The target is ClpA, the ATP-binding subunit of the ATP-dependent Clp protease, from Streptomyces; the sequence used here may cover only one domain. The site is a mostly helical surface where aliphatic side chains and threonines lie among charged residues. The binder is a nanobody (VHH) of 117 residues.

Target sequence: MDRMAHDTTPCTTPRFDALVAEAGRIAVSLGHRHTGAEHLMLALLRDPDAVPTQVLAELVEPSDIDKRLLTLVTSPTYHENRHTDRPRP

Starting nanobody: QVQLQESGGGLVQPGGSLRLSCAASGSISNILVMGWYRQAPGKQREPVAISDIDGFALYAEPVKGRFTISRDNAQNKVYLQMNSLKPEDTAVYYCWLLLDEGLRQSWGQGTQVTVSS

In silico complex, binder last:
């Protein structure tokens, strides 16, 4: 019988852990003080071996998504939204 | 290593126009985004306008309709045409770019724009 009473969360893989770390590095490289879904998506798009990236590449050019996303996360509108999403100083 | 050189700043009366230019040189990889930031006295540096390689551009709300960003990808240059200038546009304007490799940023030294009677 399986005794799994203490651990209901699946383990993460080394590739998943590396993607999360890369998302953080991307946020730092862009001068962002928070890591969000947009940074994880950028990390994923730039990992040609990831299954989701391979699937995307069959449907669209991943570099087109990457380019547009980078433009948006470096935009003035993104800058303003990050200030409104933060607790007040 | 990438070097950015701005030009075109100066003193202009309200309602006037200026065109800023910036040239990138050095160890240039693929430049994904180029643009302009500004910093007014006592304020934080803020993005003004950015453009990707295909000319998709985004602007800060206070400058929409007055400023136009454009790129010369063959010469690795970016421009900011500033029309209908107002005193609140007074700032140091910085050229900025984002390299594909490592998503590294590079900054110019800045050019002063002063809008005053």
């Amino acid at each position: 019988m399986d005794r799994m009473a203490h651990d209901t969360t699946p383990c993460t893989t080394p590739r998943f852990d590396a993607l999360v770390a890369e998302a953080g590095r991307i946020a730092v490289s862009l001068g962002h003080r928070h890591t969000g879904a947009e940074h994880l998506m950028l990390a994923l798009l730039r990992d040609p071996d990831a299954v989701p990236t391979q699937v995307l590449a069959e449907l669209v050019e991943p570099s087109d998504i990457d380019k547009r996303l980078l433009t948006l996360v470096t935009s003035p509108t993104y800058h303003e939204n990050r200030h409104t999403d933060r607790p007040r100083p | 290593q990438v070097q950015l050189q701005e030009s075109g700043g100066g003193l202009v009366q309200p309602g006037g126009s200026l065109r800023l230019s910036c040239a990138a040189s050095g160890s240039i990889s693929n430049i994904l985004v180029m643009g302009w930031y500004r910093q007014a006295p006592g304020k934080q540096r803020e993005p003004v306008a950015i453009s990707d390689i295909d000319g998709f551009a985004l602007y800060a709300e206070p400058v929409k309709g007055r400023f136009t960003i454009s790129r010369d990808n063959a010469q690795n240059k970016v421009y900011l045409q500033m029309n209908s200038l107002k005193p609140e546009d007074t700032a140091v304007y910085y050229c900025w770019l984002l390299l594909d490799e490592g998503l590294r940023q590079s900054w110019g030294q800045g050019t002063q724009v002063t809008v005053s009677s």

All structures and binding outcomes here come from computer prediction, and none has been measured experimentally. Residues are numbered sequentially along each chain, not by an antibody scheme.

In the starting model, CDR3 lies against target I26, L30, R46, L70 and T74. CDR2 follows the target from K67 to S75, and framework residues reach target P76 and H79. Each mutation is made in the nanobody, and each mutant is compared with the parent, the best design up to that point.

## Mutant 1: L103K

L103 in CDR3 rests against target I26, R46 and L70. Changing it to lysine is predicted to impair binding severely, and the model finds no reliable placement for the nanobody. The likely problem is a positive charge pushed into a largely nonpolar patch, right beside the target's own positive R46. The starting design remains the parent.

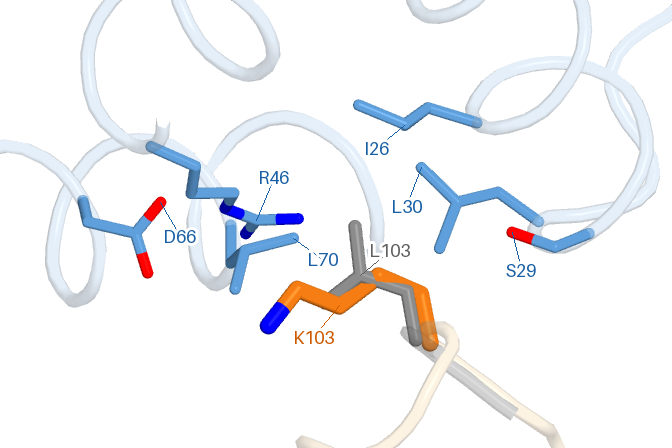
L103K is shown near target I26, L30, R46 and L70, with the old side chain gray, the new one orange and target residues blue. Only one of the repeated predictions is pictured each time, with dashes for its possible hydrogen bonds; the description keeps to bonds found in a majority of the models.

## Mutant 2: D100Y

D100 in CDR3 forms a salt bridge and a backbone hydrogen bond with target R46, and sits close to the like charge of target D66. With tyrosine here, predicted affinity increases.

Y100 hydrogen-bonds to D66 and packs against D66, K67 and L70. Binder L32 gains contact with K67 and L70, and binder V33 with target T71. In exchange, the R46 interactions at position 100 go, as do binder I50's contact with target T74 and the contacts of binder D52 and D54 with K67, one a salt bridge. Replacing a repulsion with a hydrogen bond and a broad ring surface probably outweighs these losses. D100Y is carried forward.

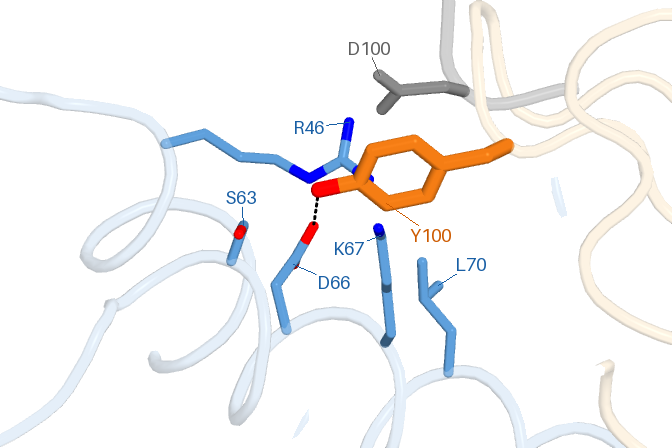
D100Y is shown with target R46, D66, K67 and L70.

## Mutant 3: L32I

L32 in CDR1 now touches target K67 and L70. Its isomer isoleucine is expected to reduce affinity. I32 keeps only the L70 contact, and binder Y100 loses its own hold on L70. Branching nearer the backbone may disturb the way the tyrosine settles, so the parent keeps leucine.

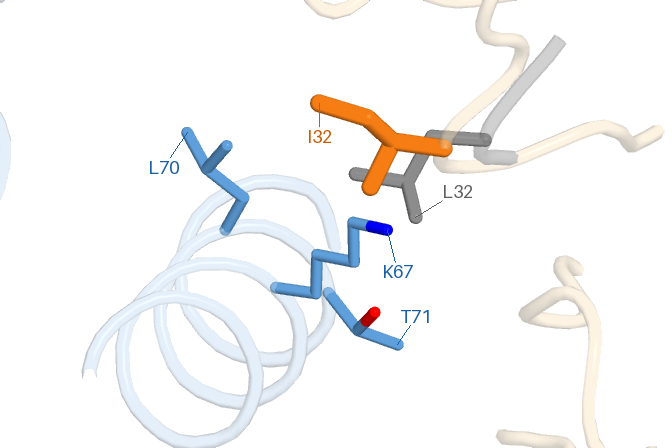
L32I is shown beside target K67, L70 and T71.

## Mutant 4: L32M

The same leucine, lying against target K67 and L70, becomes the longer, unbranched methionine. This mutation is predicted to destabilize the complex and is dropped. M32 still reaches both residues, but binder Y100 loses target K67 and framework P47 loses target H79. As with isoleucine, the cost may lie in disturbing Y100.

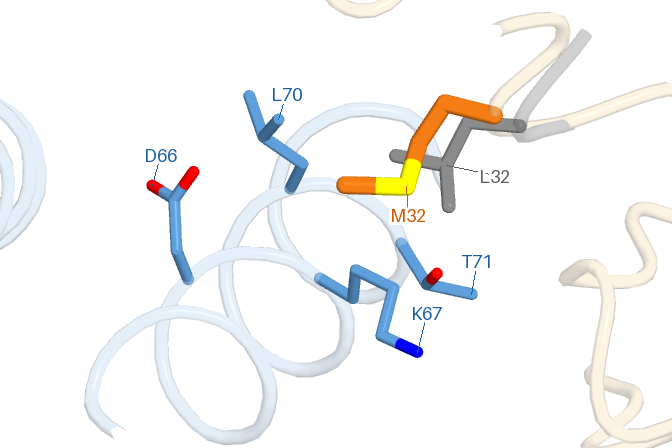
L32M is shown with target D66, K67, L70 and T71.

## Mutant 5: Y100R

Y100, which hydrogen-bonds to target D66 and covers D66, K67 and L70, is replaced by arginine. Predicted affinity decreases.

R100 makes a salt bridge with D66 but has none of the ring's packing. Binder I50 returns to target T74, binder D54 recovers its salt bridge with K67, and binder L98 reaches L70, yet these gains fall short. Tyrosine outperforms both an acid and a base here, suggesting that surface coverage matters more than charge pairing. Y100 stays.

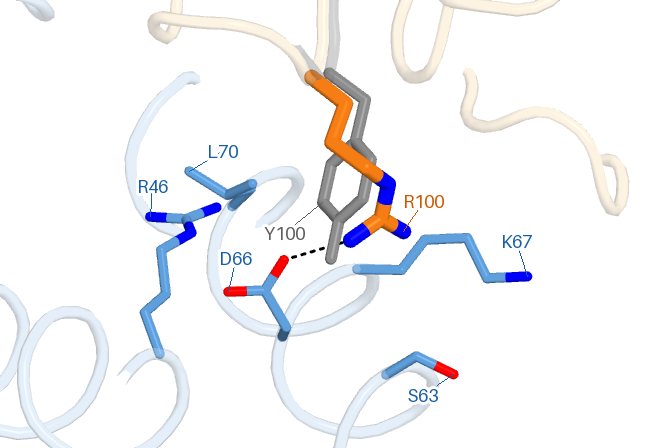
Y100R is shown among target R46, D66, K67 and L70.

## Mutant 6: D52Y

D52 in CDR2 sits against target T71. A tyrosine in its place is predicted to impair binding sharply, leaving no dependable model of the complex. There may be too little room for a ring so close to the target helix, though there are no new contacts to confirm this. The aspartate is retained.

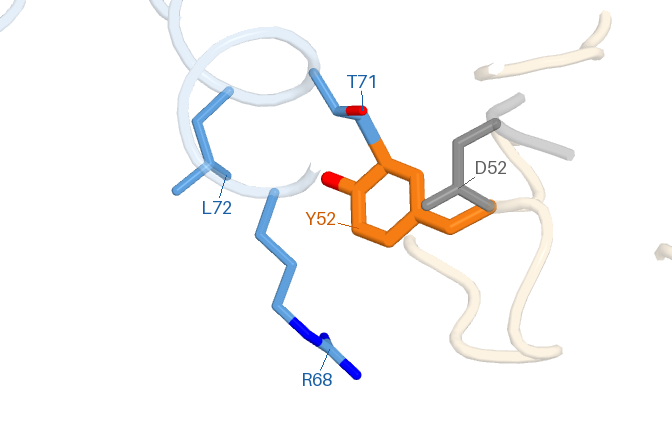
D52Y is shown next to target R68, T71 and L72.

## Mutant 7: F56N

F56 in CDR2 leans on target R68. Swapping it for the smaller, polar asparagine leaves predicted affinity essentially unchanged. N56 has no lasting contact with the target, and binder V33 loses target T71. The ring's contact with R68 therefore seems to contribute little. With no gain, the mutation is not adopted.

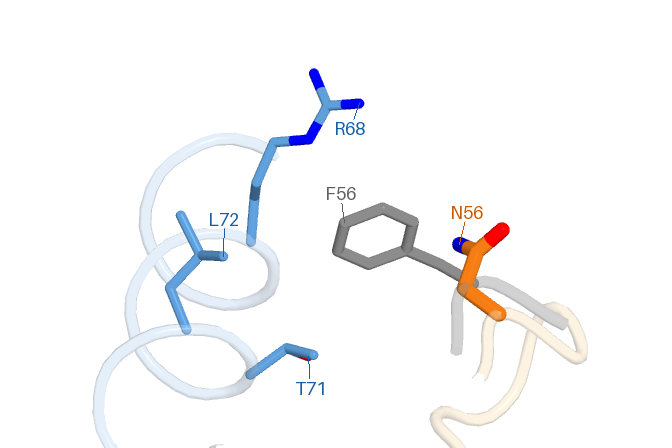
F56N is shown near target R68, T71 and L72.

## Mutant 8: L98Y

L98 in CDR3 meets target L30, leucine against leucine. Mutation to tyrosine is expected to reduce affinity greatly, and no convincing bound arrangement emerges. A rigid ring with a polar tip probably cannot fit the space that the leucine fills. The parent is unchanged.

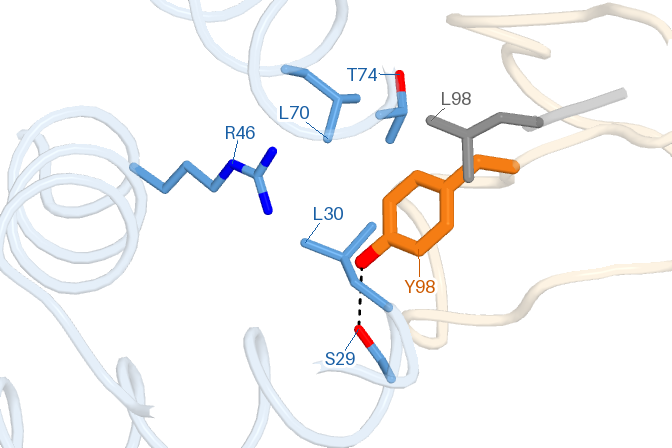
L98Y is shown with target L30, R46, L70 and T74.

## Mutant 9: W96T

W96, at the base of CDR3, lies against target T74 and is changed to threonine. Predicted affinity falls steeply, and the mutant is discarded. The model can no longer position the nanobody with confidence. Threonine is likely too short to reach T74, and losing the large indole may also leave the loop poorly supported.

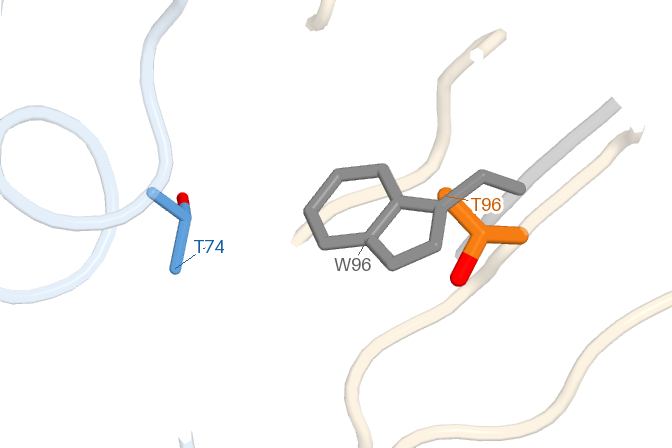
W96T is shown beside target T74.

## Mutant 10: V33A

V33 in CDR1 contacts target T71, and alanine shortens it by two carbons. This small change is predicted to destabilize the complex drastically, with no well-defined binding mode left. The lost contact is an incomplete explanation, since F56N loses it too at no evident cost. Valine may also brace the surrounding binder side chains, and it is kept.

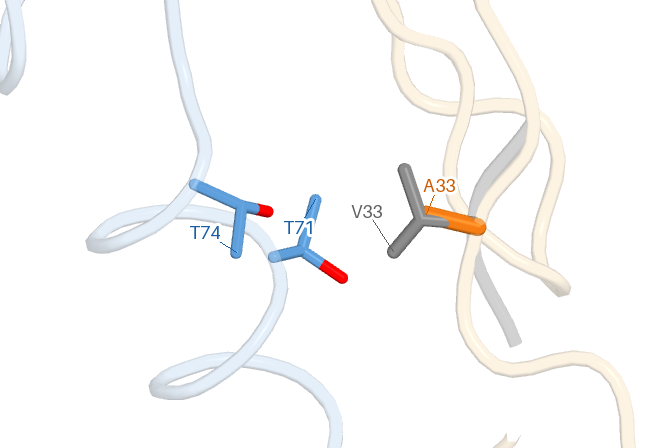
V33A is laid onto the parent's pose, near target T71 and T74.

## Mutant 11: L103Y

L103, still nestled against target I26, R46 and L70, is changed to tyrosine. The mutant is inferior by the score and is set aside.

Y103 keeps all three contacts, adds target L30 and hydrogen-bonds to R46. Binder Y100 gains a backbone hydrogen bond to R46, while binder L98 trades L30 for L70. The ring may be crowding L98 off its partner, so extra contacts need not mean a better fit. Taken with L103K, this suggests that the patch prefers a compact aliphatic side chain.

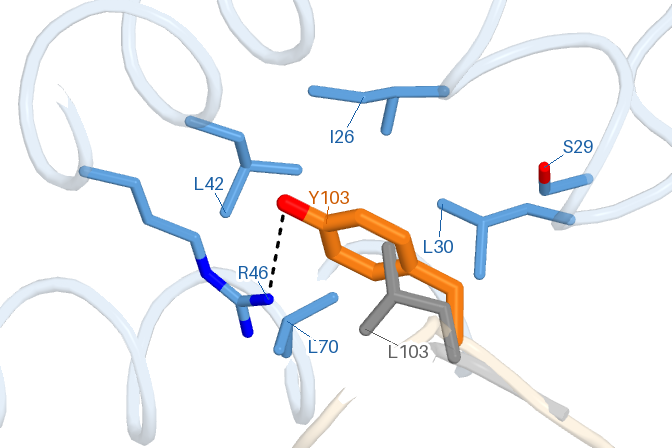
L103Y is shown among target I26, L30, R46 and L70.

## Mutant 12: L32D

L32, in contact with target K67 and L70, is replaced by the acidic aspartate. No clear change in affinity is predicted, and leucine stays.

D32 only grazes those two residues. Binder I50 gains target T74, binder Y100 gains a backbone hydrogen bond to target R46, and binder V33 loses target T71. Leucine's own packing thus appears dispensable. Unlike isoleucine and methionine, aspartate leaves the packing of Y100 intact, which may be why it is tolerated.

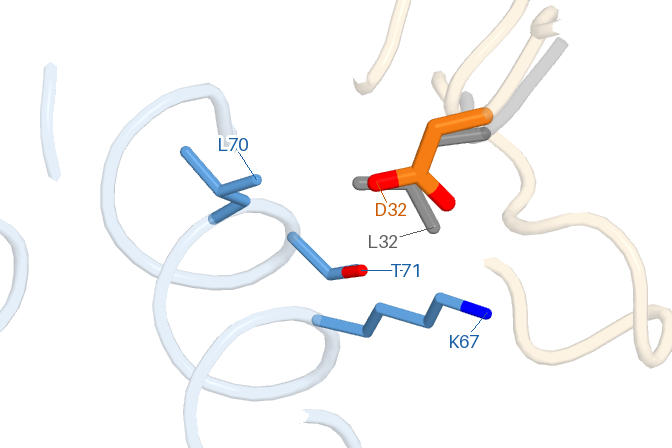
L32D is shown near target K67, L70 and T71.

## Mutant 13: L99E

L99 in CDR3 makes no persistent contact with the target. Replacing it with glutamate is predicted to improve binding.

E99 also stays clear of the target, but its neighbors Y100 and E101 each gain a backbone hydrogen bond to target R46. The benefit looks indirect: glutamate may favor a loop shape that presents the backbone to the arginine. L99E joins D100Y in the parent.

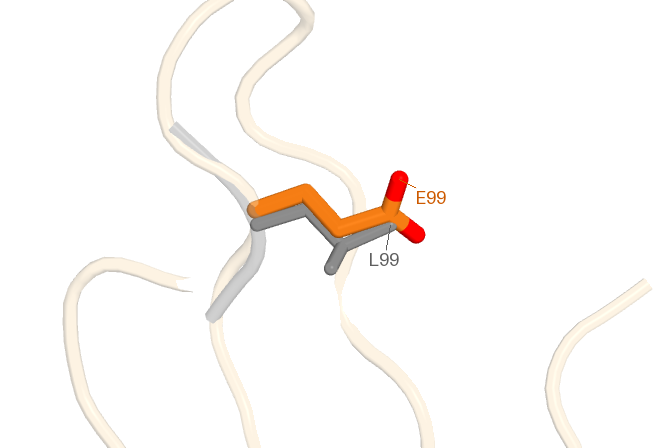
L99E is shown with no target residue close enough to be drawn.

## Mutant 14: L58D

L58 in CDR2 packs against target L72 and S75. Aspartate at this position is expected to enhance affinity.

D58 lies against target S75 and P76 and hydrogen-bonds to both the backbone and the side chain of target T77. A short carboxylate suits this spot, probably by accepting hydrogen bonds from the amide and hydroxyl, which leucine cannot do.

The surrounding interface shifts too. Binder D52 gains a hydrogen bond to target T71, and framework E61 makes a backbone hydrogen bond to target E80, despite their like charges. Binder I50, F56 and A60 lose contact with target T71, R68 and P76, respectively. L58D is carried forward.

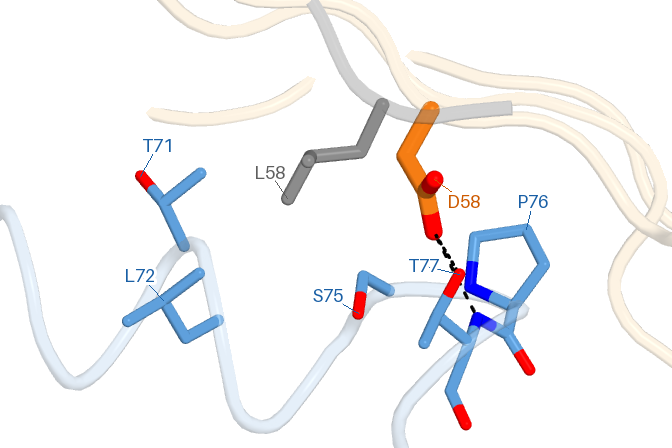
L58D is shown with target L72, S75, P76 and T77.

## Mutant 15: E101D

E101 in CDR3 hydrogen-bonds through its backbone to target R46. Shortening it to aspartate makes no appreciable difference to predicted binding. D101 has no consistent target contact, so this one hydrogen bond seems to carry little weight by itself. The parent keeps glutamate.

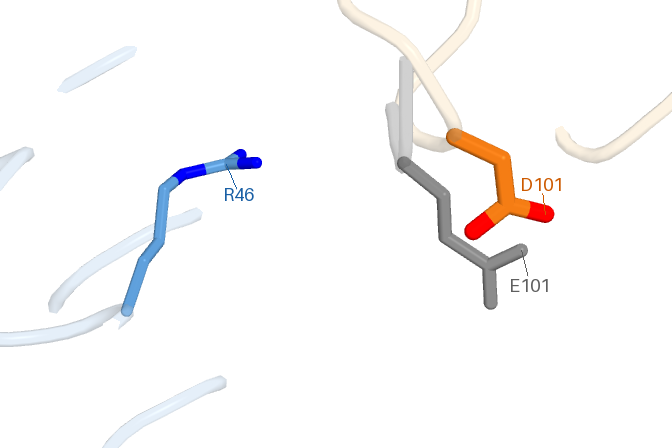
E101D is shown beside target R46.

## Mutant 16: A57T

A57 in CDR2, which has no stable contact with the target, becomes threonine. The mutant and the parent are about level by the score. T57 likewise stays out of the interface, which probably explains the indifference. Binder Q105 loses its packing against target L30 at no apparent cost, and the mutation is not kept.

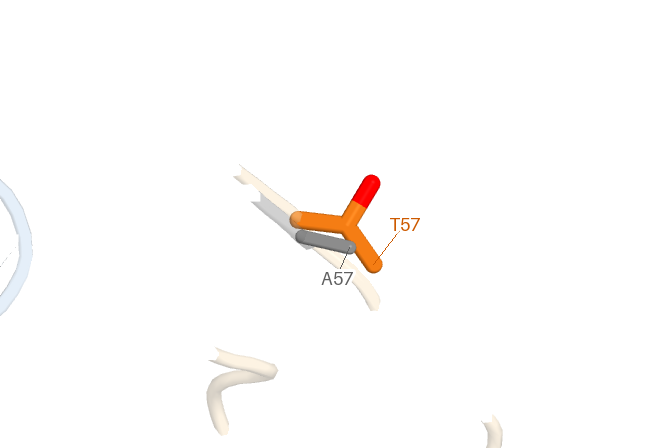
A57T is shown with no target residue near enough to appear.

## The resulting design

The best design combines D100Y, L99E and L58D. It is predicted to bind far better than the starting nanobody, although the modelled interface is only moderately confident.

Final nanobody: QVQLQESGGGLVQPGGSLRLSCAASGSISNILVMGWYRQAPGKQREPVAISDIDGFADYAEPVKGRFTISRDNAQNKVYLQMNSLKPEDTAVYYCWLLEYEGLRQSWGQGTQVTVSS

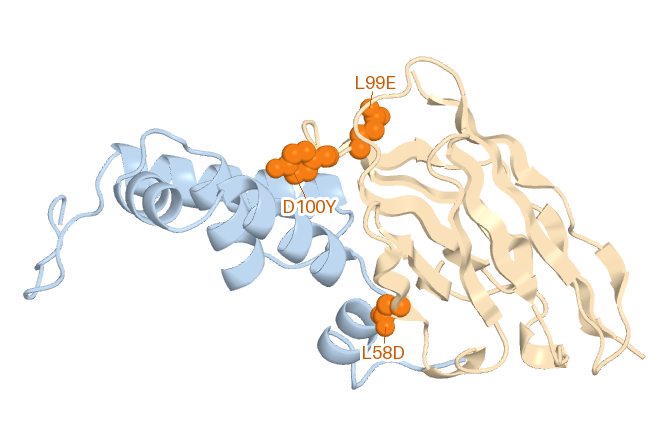
The whole final complex has the target in pale blue and the binder in pale orange, with side chains that differ from the start as orange spheres.

## What the target favors

The predictions favor an interface built largely on CDR3. Leucines at binder 98 and 103 suit the patch around target I26, L30 and L70, and tryptophan at 96 covers target T74. Tyrosine at 100 both packs along target D66, K67 and L70 and hydrogen-bonds to D66. Glutamate at 99 appears to help indirectly, with the loop backbone engaging target R46.

In the other loops, the models favor aspartate at binder 58 to hydrogen-bond with target T77, and keeping D52 and V33 near target T71. Binder 56, 57 and 101 tolerate the changes tried, and position 32 accepts leucine or aspartate.

The predictions argue against tyrosine at binder 52, 98 or 103, lysine at 103, and shrinking W96 or V33. They also disfavor giving up the ring of Y100 for a salt bridge, and placing isoleucine or methionine at 32, where each appears to disturb that ring's packing.